User: A loop phenylalanine, with a second right beside it, stands out at this site on a bacterial Peptidase S12 Pab87-related C-terminal domain-containing protein. What does a minibinder need here?

Target: MGTLLGFDYSKPPASPAPASKNSAYLGRYTNDFFGEISVVEKEGGLAIIQGPKKMTFAMKHYDRDTFTYETEGENAVGRSGITFTIGPDGKATQVLVENLNVRGEGAFKRVPDQK

Starting binder: DPERYFRESWKRLRKRLEQYRFSREELEGYKKEIREERERFKKEFSPSIQQLARWQIEWLERLIEERR

Computed backbone of the complex, before any changes:
Amino acid sequence: MGTLLGFDYSKPPASPAPASKNSAYLGRYTNDFFGEISVVEKEGGLAIIQGPKKMTFAMKHYDRDTFTYETEGENAVGRSGITFTIGPDGKATQVLVENLNVRGEGAFKRVPDQK
Amino acid sequence: DPERYFRESWKRLRKRLEQYRFSREELEGYKKEIREERERFKKEFSPSIQQLARWQIEWLERLIEERR
């Protein structure tokens, strides 16, 4: 299950590197093709919100700044990776959503928090 | 390349949807075109482009619901 994307998240790593604090990942991220996604805190963990219907998926930590989530719906491809790039201030600047990146366009850039 | 064409057409449509208020009938027309393209190229579209198409349809459905 979940090998369409070329990586199998079904087995946890033996000694995962710790994640950053949840606050490093929270925020809105945009992509010219897919629009906006959000990373929020829910029940002490992280969740990713995708699509116009704001579907919410629990994120499971995998290794360092990589998490996974279970894709759902008619286009589900199993478990997909979510990898953050952390900037020099310790906050994410980008998130790569693997199931949206099949053609290399699944990276979302962080949007500033204040409006 | 049907995937590239589909992605570029969406970028143009999204910009137009931000600039102009289309009628309900025009929005239904765009939705129909997207559904037809998805079906025509079902074997060629990767899962990511299939997801893009699904979200385009959902976004158009929300706009259609907002029209009176």

Expert: The structures are modelled, so every effect on binding is a prediction, not a measurement. Those target phenylalanines are F33 and F34. The binder's first helix meets F33, while its third lies across target F34, P52, L100 and V102. Charged target residues, including K53, E74 and R103, also line the site.

User: The first mutant combines E3W and R54K. Binder E3, in helix 1, forms a salt bridge with target R103; R54, in helix 3, forms one with target E74, close to K53. Will it bind worse?

Expert: No, about equally in the prediction. W3 rests against target R103 and E105, K54 touches E74, and binder I49 reaches R103. New packing may offset the lost bridges. The start remains the running best.

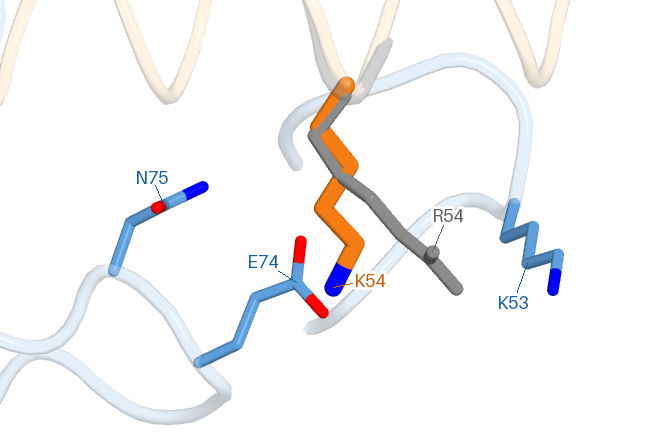
R54K near target K53, E74 and N75, with the old side chain gray, the new one orange and target residues blue. Only one of the repeated predictions is pictured each time, with dashes for its possible hydrogen bonds; a bond that most other predictions lack is treated as absent in the text.

User: Binder W59, in helix 3, leans on target P52. Is W59Y worse at binding than the running best?

Expert: No, it is predicted to be equivalent. Tyrosine only grazes P52, suggesting that close packing here adds little.

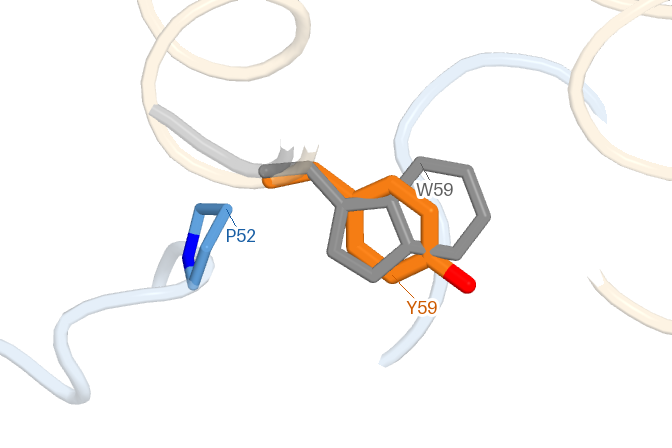
W59Y beside target P52.

User: How does W59F affect the bound state when paired with E44D, in helix 2, where E44 just brushes target R103?

Expert: The modelled bound state is essentially unaltered. F59 keeps the P52 contact, D44 has no lasting partner, and binder R54 loses its bridge to target E74. A smaller ring seems sufficient at 59.

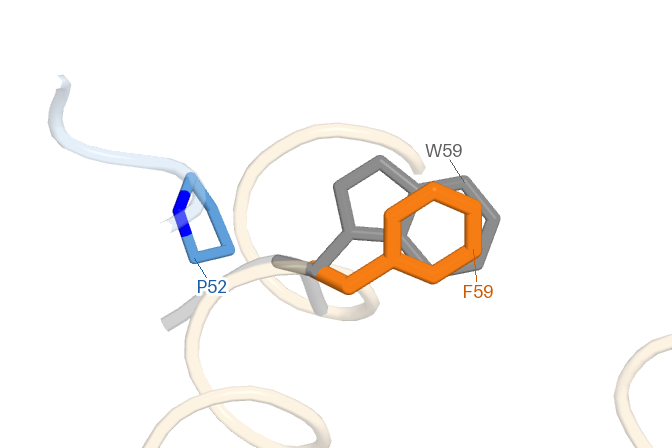
W59F beside target P52.

User: R54Y replaces the arginine that pairs with target E74. Is it predicted to bind more strongly?

Expert: No, it appears comparable. Y54 still lies against E74, while binder R38 gains a hydrogen bond to target N75 and binder P47 meets target V102. Position 54 apparently needs no positive charge.

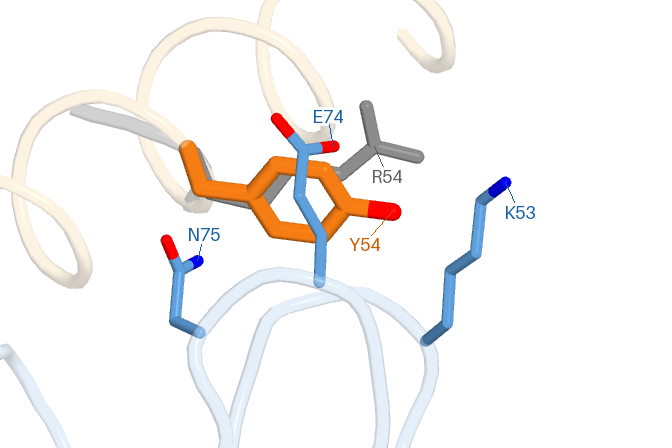
R54Y near target K53, E74 and N75.

User: Binder Q51, in helix 3, sits against target L100. Weaker or stronger with Q51R?

Expert: Far weaker, by prediction. No reliable bound arrangement emerges, so there are no new contacts to read. The longer, charged arginine may not fit beside that leucine.

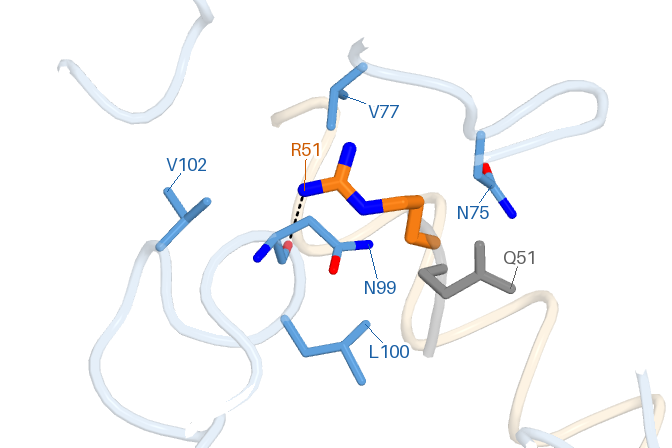
Q51R among target N75, V77, L100 and V102.

User: Binder Q50, in helix 3, hydrogen-bonds through its backbone to target N75. Is Q50M going to bind worse?

Expert: No, it is expected to bind about equally. Methionine keeps that bond, plausibly because the side chain takes no part in it.

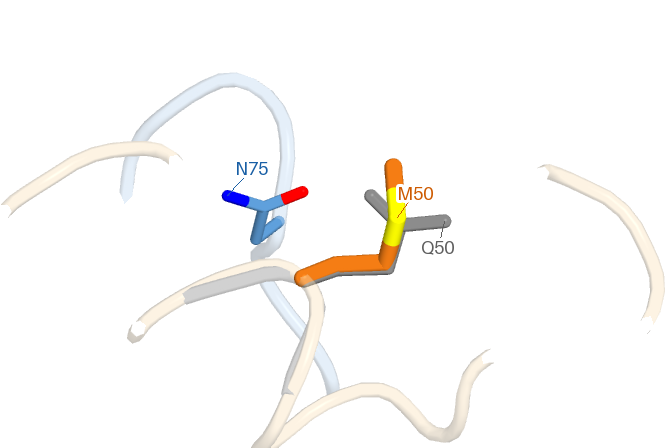
Q50M beside target N75.

User: In helix 3, binder S48 nestles against target L100 and V102, and Q51 against L100. Is S48L with Q51V worse than the running best?

Expert: Yes, predicted binding is worse, and the binder's placement becomes uncertain. Leucine might crowd the target loop, or valine might lack glutamine's reach; the pair doesn't separate these possibilities.

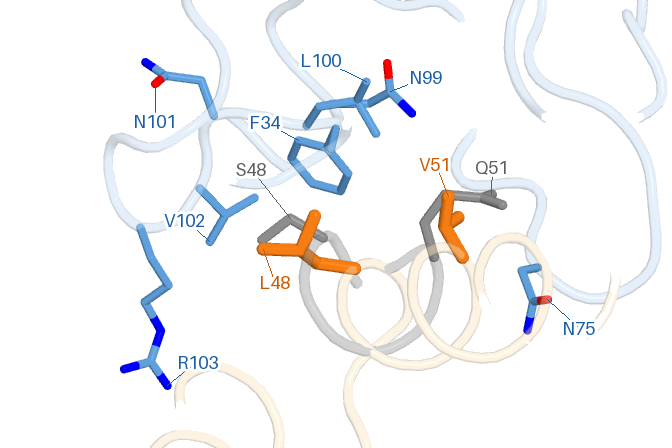
S48L and Q51V near target F34, N75, L100 and V102.

User: Binder R38, in helix 2, forms a salt bridge with target E74. What does R38N do to the bound state?

Expert: Its computed stability stays about the same. Asparagine makes no persistent target contact, so the bridge looks dispensable.

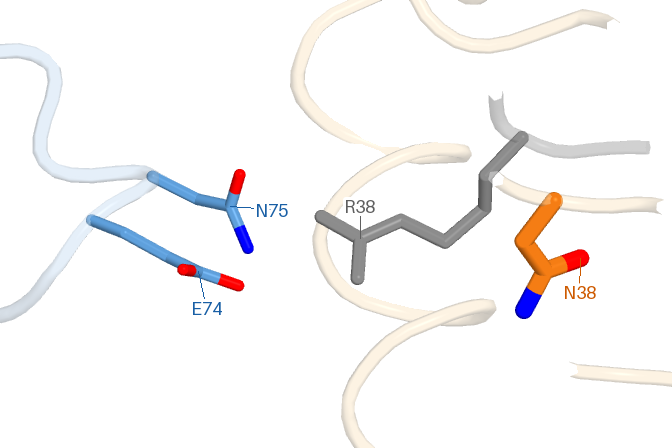
R38N near target E74 and N75.

User: Binder P47 begins helix 3, touching target L4 and V77. Is P47V predicted to bind more strongly?

Expert: Yes, it appears to, and it becomes the running best. V47 contacts target N75 and V77, and binder S48 gains hydrogen bonds to the backbone of target N99, L100 and N101, although R54 loses its bridge. Replacing the rigid proline may let this helix end settle against the loop.

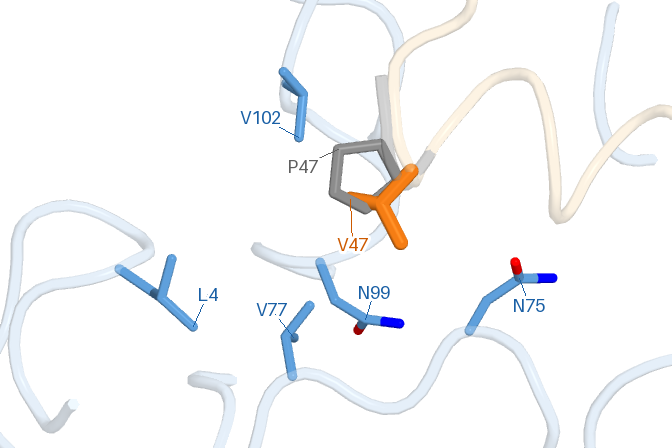
P47V among target L4, N75, V77 and N99.

User: Further along helix 3, E58 lies against target P52 and K53, while W59 now only skims P52. Weaker or stronger with E58W and W59I?

Expert: Much weaker in the prediction, with no dependable placement. Losing an acid near K53, adding bulk at 58 or removing the ring at 59 could each contribute.

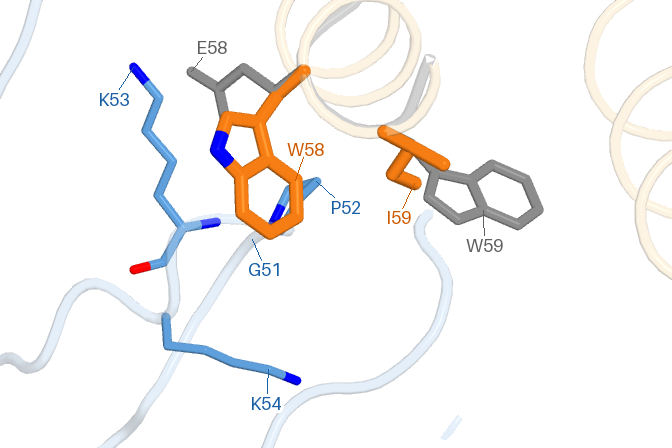
E58W and W59I laid onto the earlier design's pose, near target G51, P52, K53 and K54.

User: Also in helix 3, L52 presses on target F34, and R62 hardly reaches target P52. Will L52A with R62E bind worse?

Expert: No, far better by prediction, and both swaps join P47V in the running best. A52 touches both target F33 and F34, while E62 just grazes P52 and K53. Binder W10 and I49 gain packing against F33, and S46 against target R103. A smaller residue at 52 may let the surfaces close together, though this pair alone cannot assign credit.

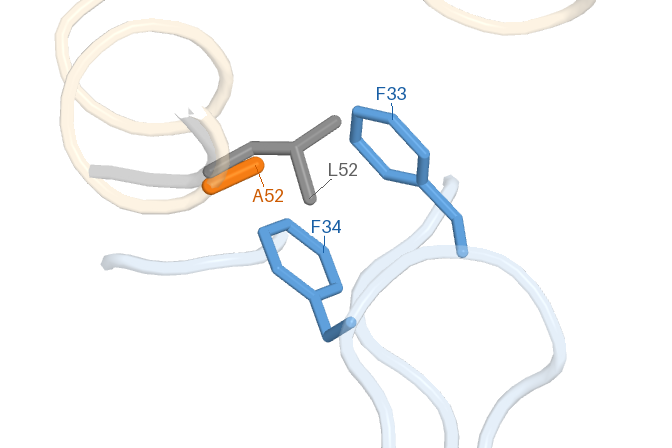
L52A beside target F33 and F34.

User: A52L restores leucine where alanine meets those phenylalanines, keeping E62. Is it worse than the running best?

Expert: Yes, it is predicted to be far worse. Leucine still touches both rings, but binder S46, I49 and Q51 lose their packing against target R103, F33 and N75, respectively. This isolates the value of alanine, which probably leaves room for its neighbours to reach the target.

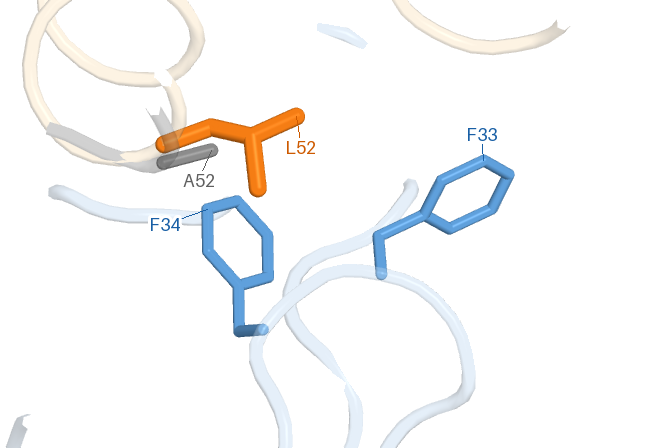
A52L beside target F33 and F34.

User: Binder V47 rests on target N75 and V77. How does V47E affect the bound state?

Expert: The modelled bound state is greatly destabilised. E47 keeps only V77, and S48 loses its bonds to target N99, L100 and N101, although binder W59 regains packing on P52. A long, charged side chain probably suits this partly hydrophobic spot poorly.

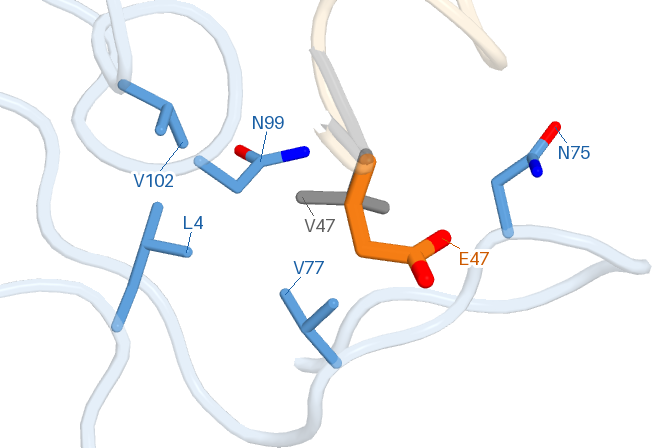
V47E among target L4, N75, V77 and N99.

User: Binder R14, in helix 1, now makes only glancing contact with target D32 and F33. Is R14K predicted to bind more strongly?

Expert: No, it appears comparable. Lysine brushes D32 and keeps the positive charge, so little seems to change at this peripheral position.

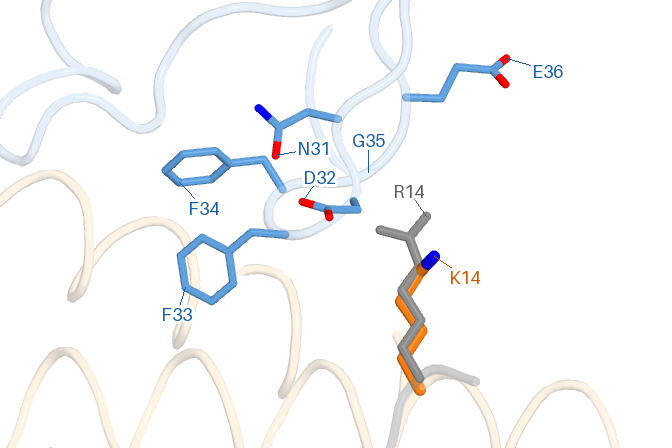
R14K near target D32 and F33.

User: Binder S46, in the loop before helix 3, contacts target V102 and R103, and binder Q50 now scarcely meets N75. Weaker or stronger with S46N and Q50N?

Expert: Weaker, as modelled. N46 keeps V102 but loses R103, N50 remains marginal, and binder Q51 stops packing against target N75. The earlier tolerance of Q50M hints that 46 is the sensitive position, but neither swap is isolated.

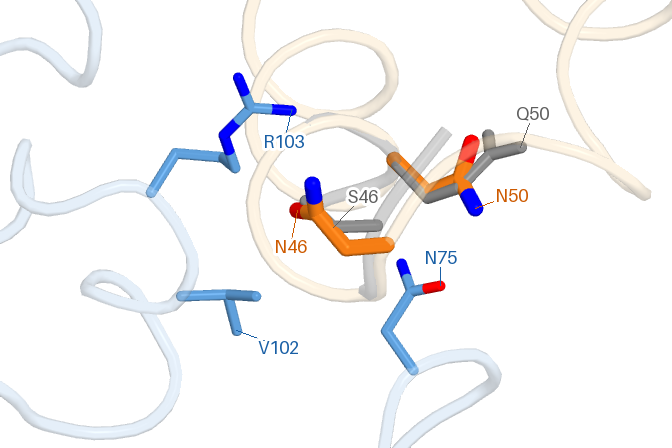
S46N and Q50N near target N75, V102 and R103.

User: R38E reverses the charge of the binder arginine paired with target E74. Is it going to bind worse?

Expert: Yes, far worse in the prediction. E38 has no stable target contact, and S48 loses its bonds to target N99, L100 and N101, despite a new bridge from binder K11 to target E105. Since neutral asparagine is tolerated in the starting design, repulsion from E74 is a likelier cause than the missing bridge.

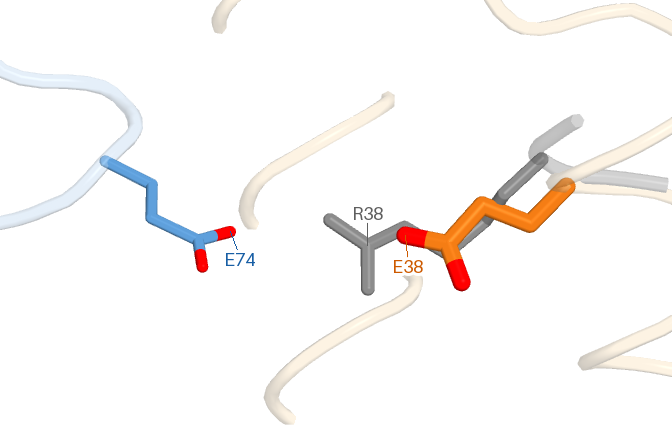
R38E near target E74.

User: Binder S48 hydrogen-bonds to the target backbone from N99 through V102 and fits against L100 and V102. Is S48R worse than the running best?

Expert: Yes, it is computed to be far worse, and no convincing complex emerges. Arginine is probably too large for a place where serine's small hydroxyl approaches the backbone.

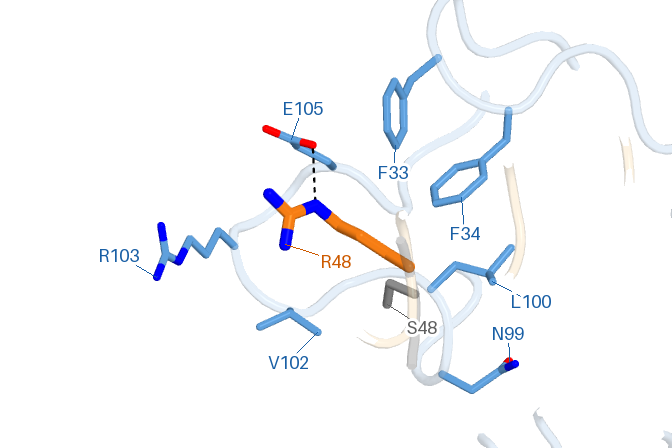
S48R among target F34, N99, L100, V102 and R103.

User: Binder Q51 hydrogen-bonds to target N75 and lies against it and L100; E58 contacts target P52 and K53. What do Q51E and E58Y together do to the bound state?

Expert: They strongly destabilise it in the model. E51 keeps the hydrogen bond and L100 but loses packing against N75, while Y58 retains P52 and K53. Binder Q50 gains a backbone bond to N75, and binder W55 reaches target I37 and M55, yet S48 loses its bonds to N99, L100 and N101. Burying a charge at 51 may be costly, but the ring at 58 could also be responsible.

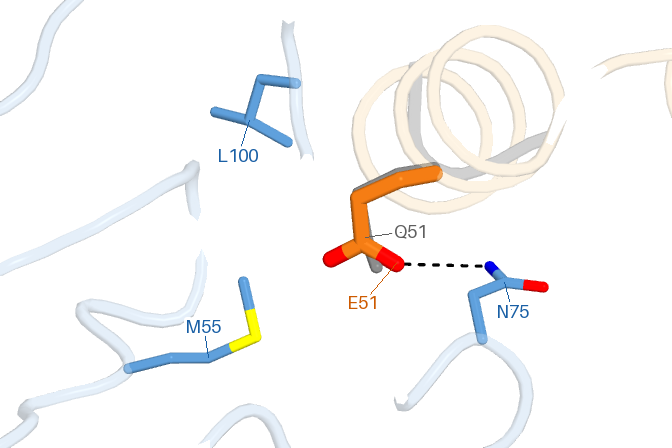
Q51E near target M55, N75 and L100.

User: Which design comes out best overall?

Expert: The one carrying P47V, L52A and R62E. It is predicted to bind far better than the start, with a confidently modelled interface.

Its sequence: DPERYFRESWKRLRKRLEQYRFSREELEGYKKEIREERERFKKEFSVSIQQAARWQIEWLEELIEERR

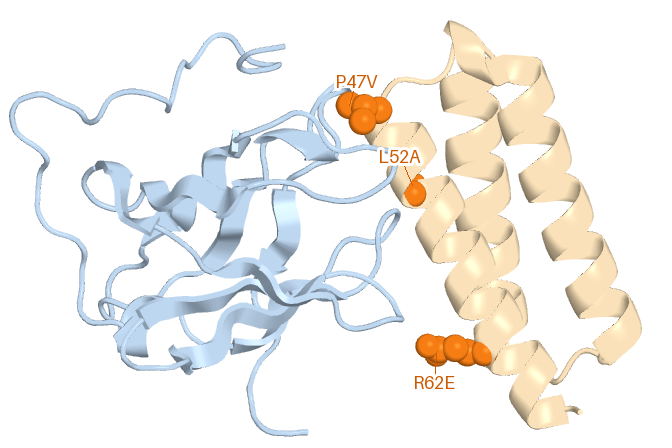
The whole final complex, with the target pale blue, the binder pale orange and side chains that differ from the start as orange spheres.

User: So what does this target want from a binder?

Expert: The predictions favor a close fit along the start of helix 3: compact, hydrophobic valine at 47 against target N75 and V77, serine at 48 bonding to the target backbone from N99 to V102, neutral glutamine at 51, and little alanine at 52 against target F33 and F34. Binder W10 and I49 also cover F33, and W55 spans target F34, P52 and L100, though no swap tests them. Keeping binder S46 and E58 looks prudent, on the evidence of paired swaps only.

Binder positions 14, 50 and 54 appear more forgiving, and 59 accepts other aromatic rings. Position 38 can be positive or neutral, but an acid facing target E74 is disfavored. The predictions likewise argue against bulk at 48 or 52, an acid at 47 and charge at 51. At the centre of this site, they favor side chains small enough to let their neighbours reach the target.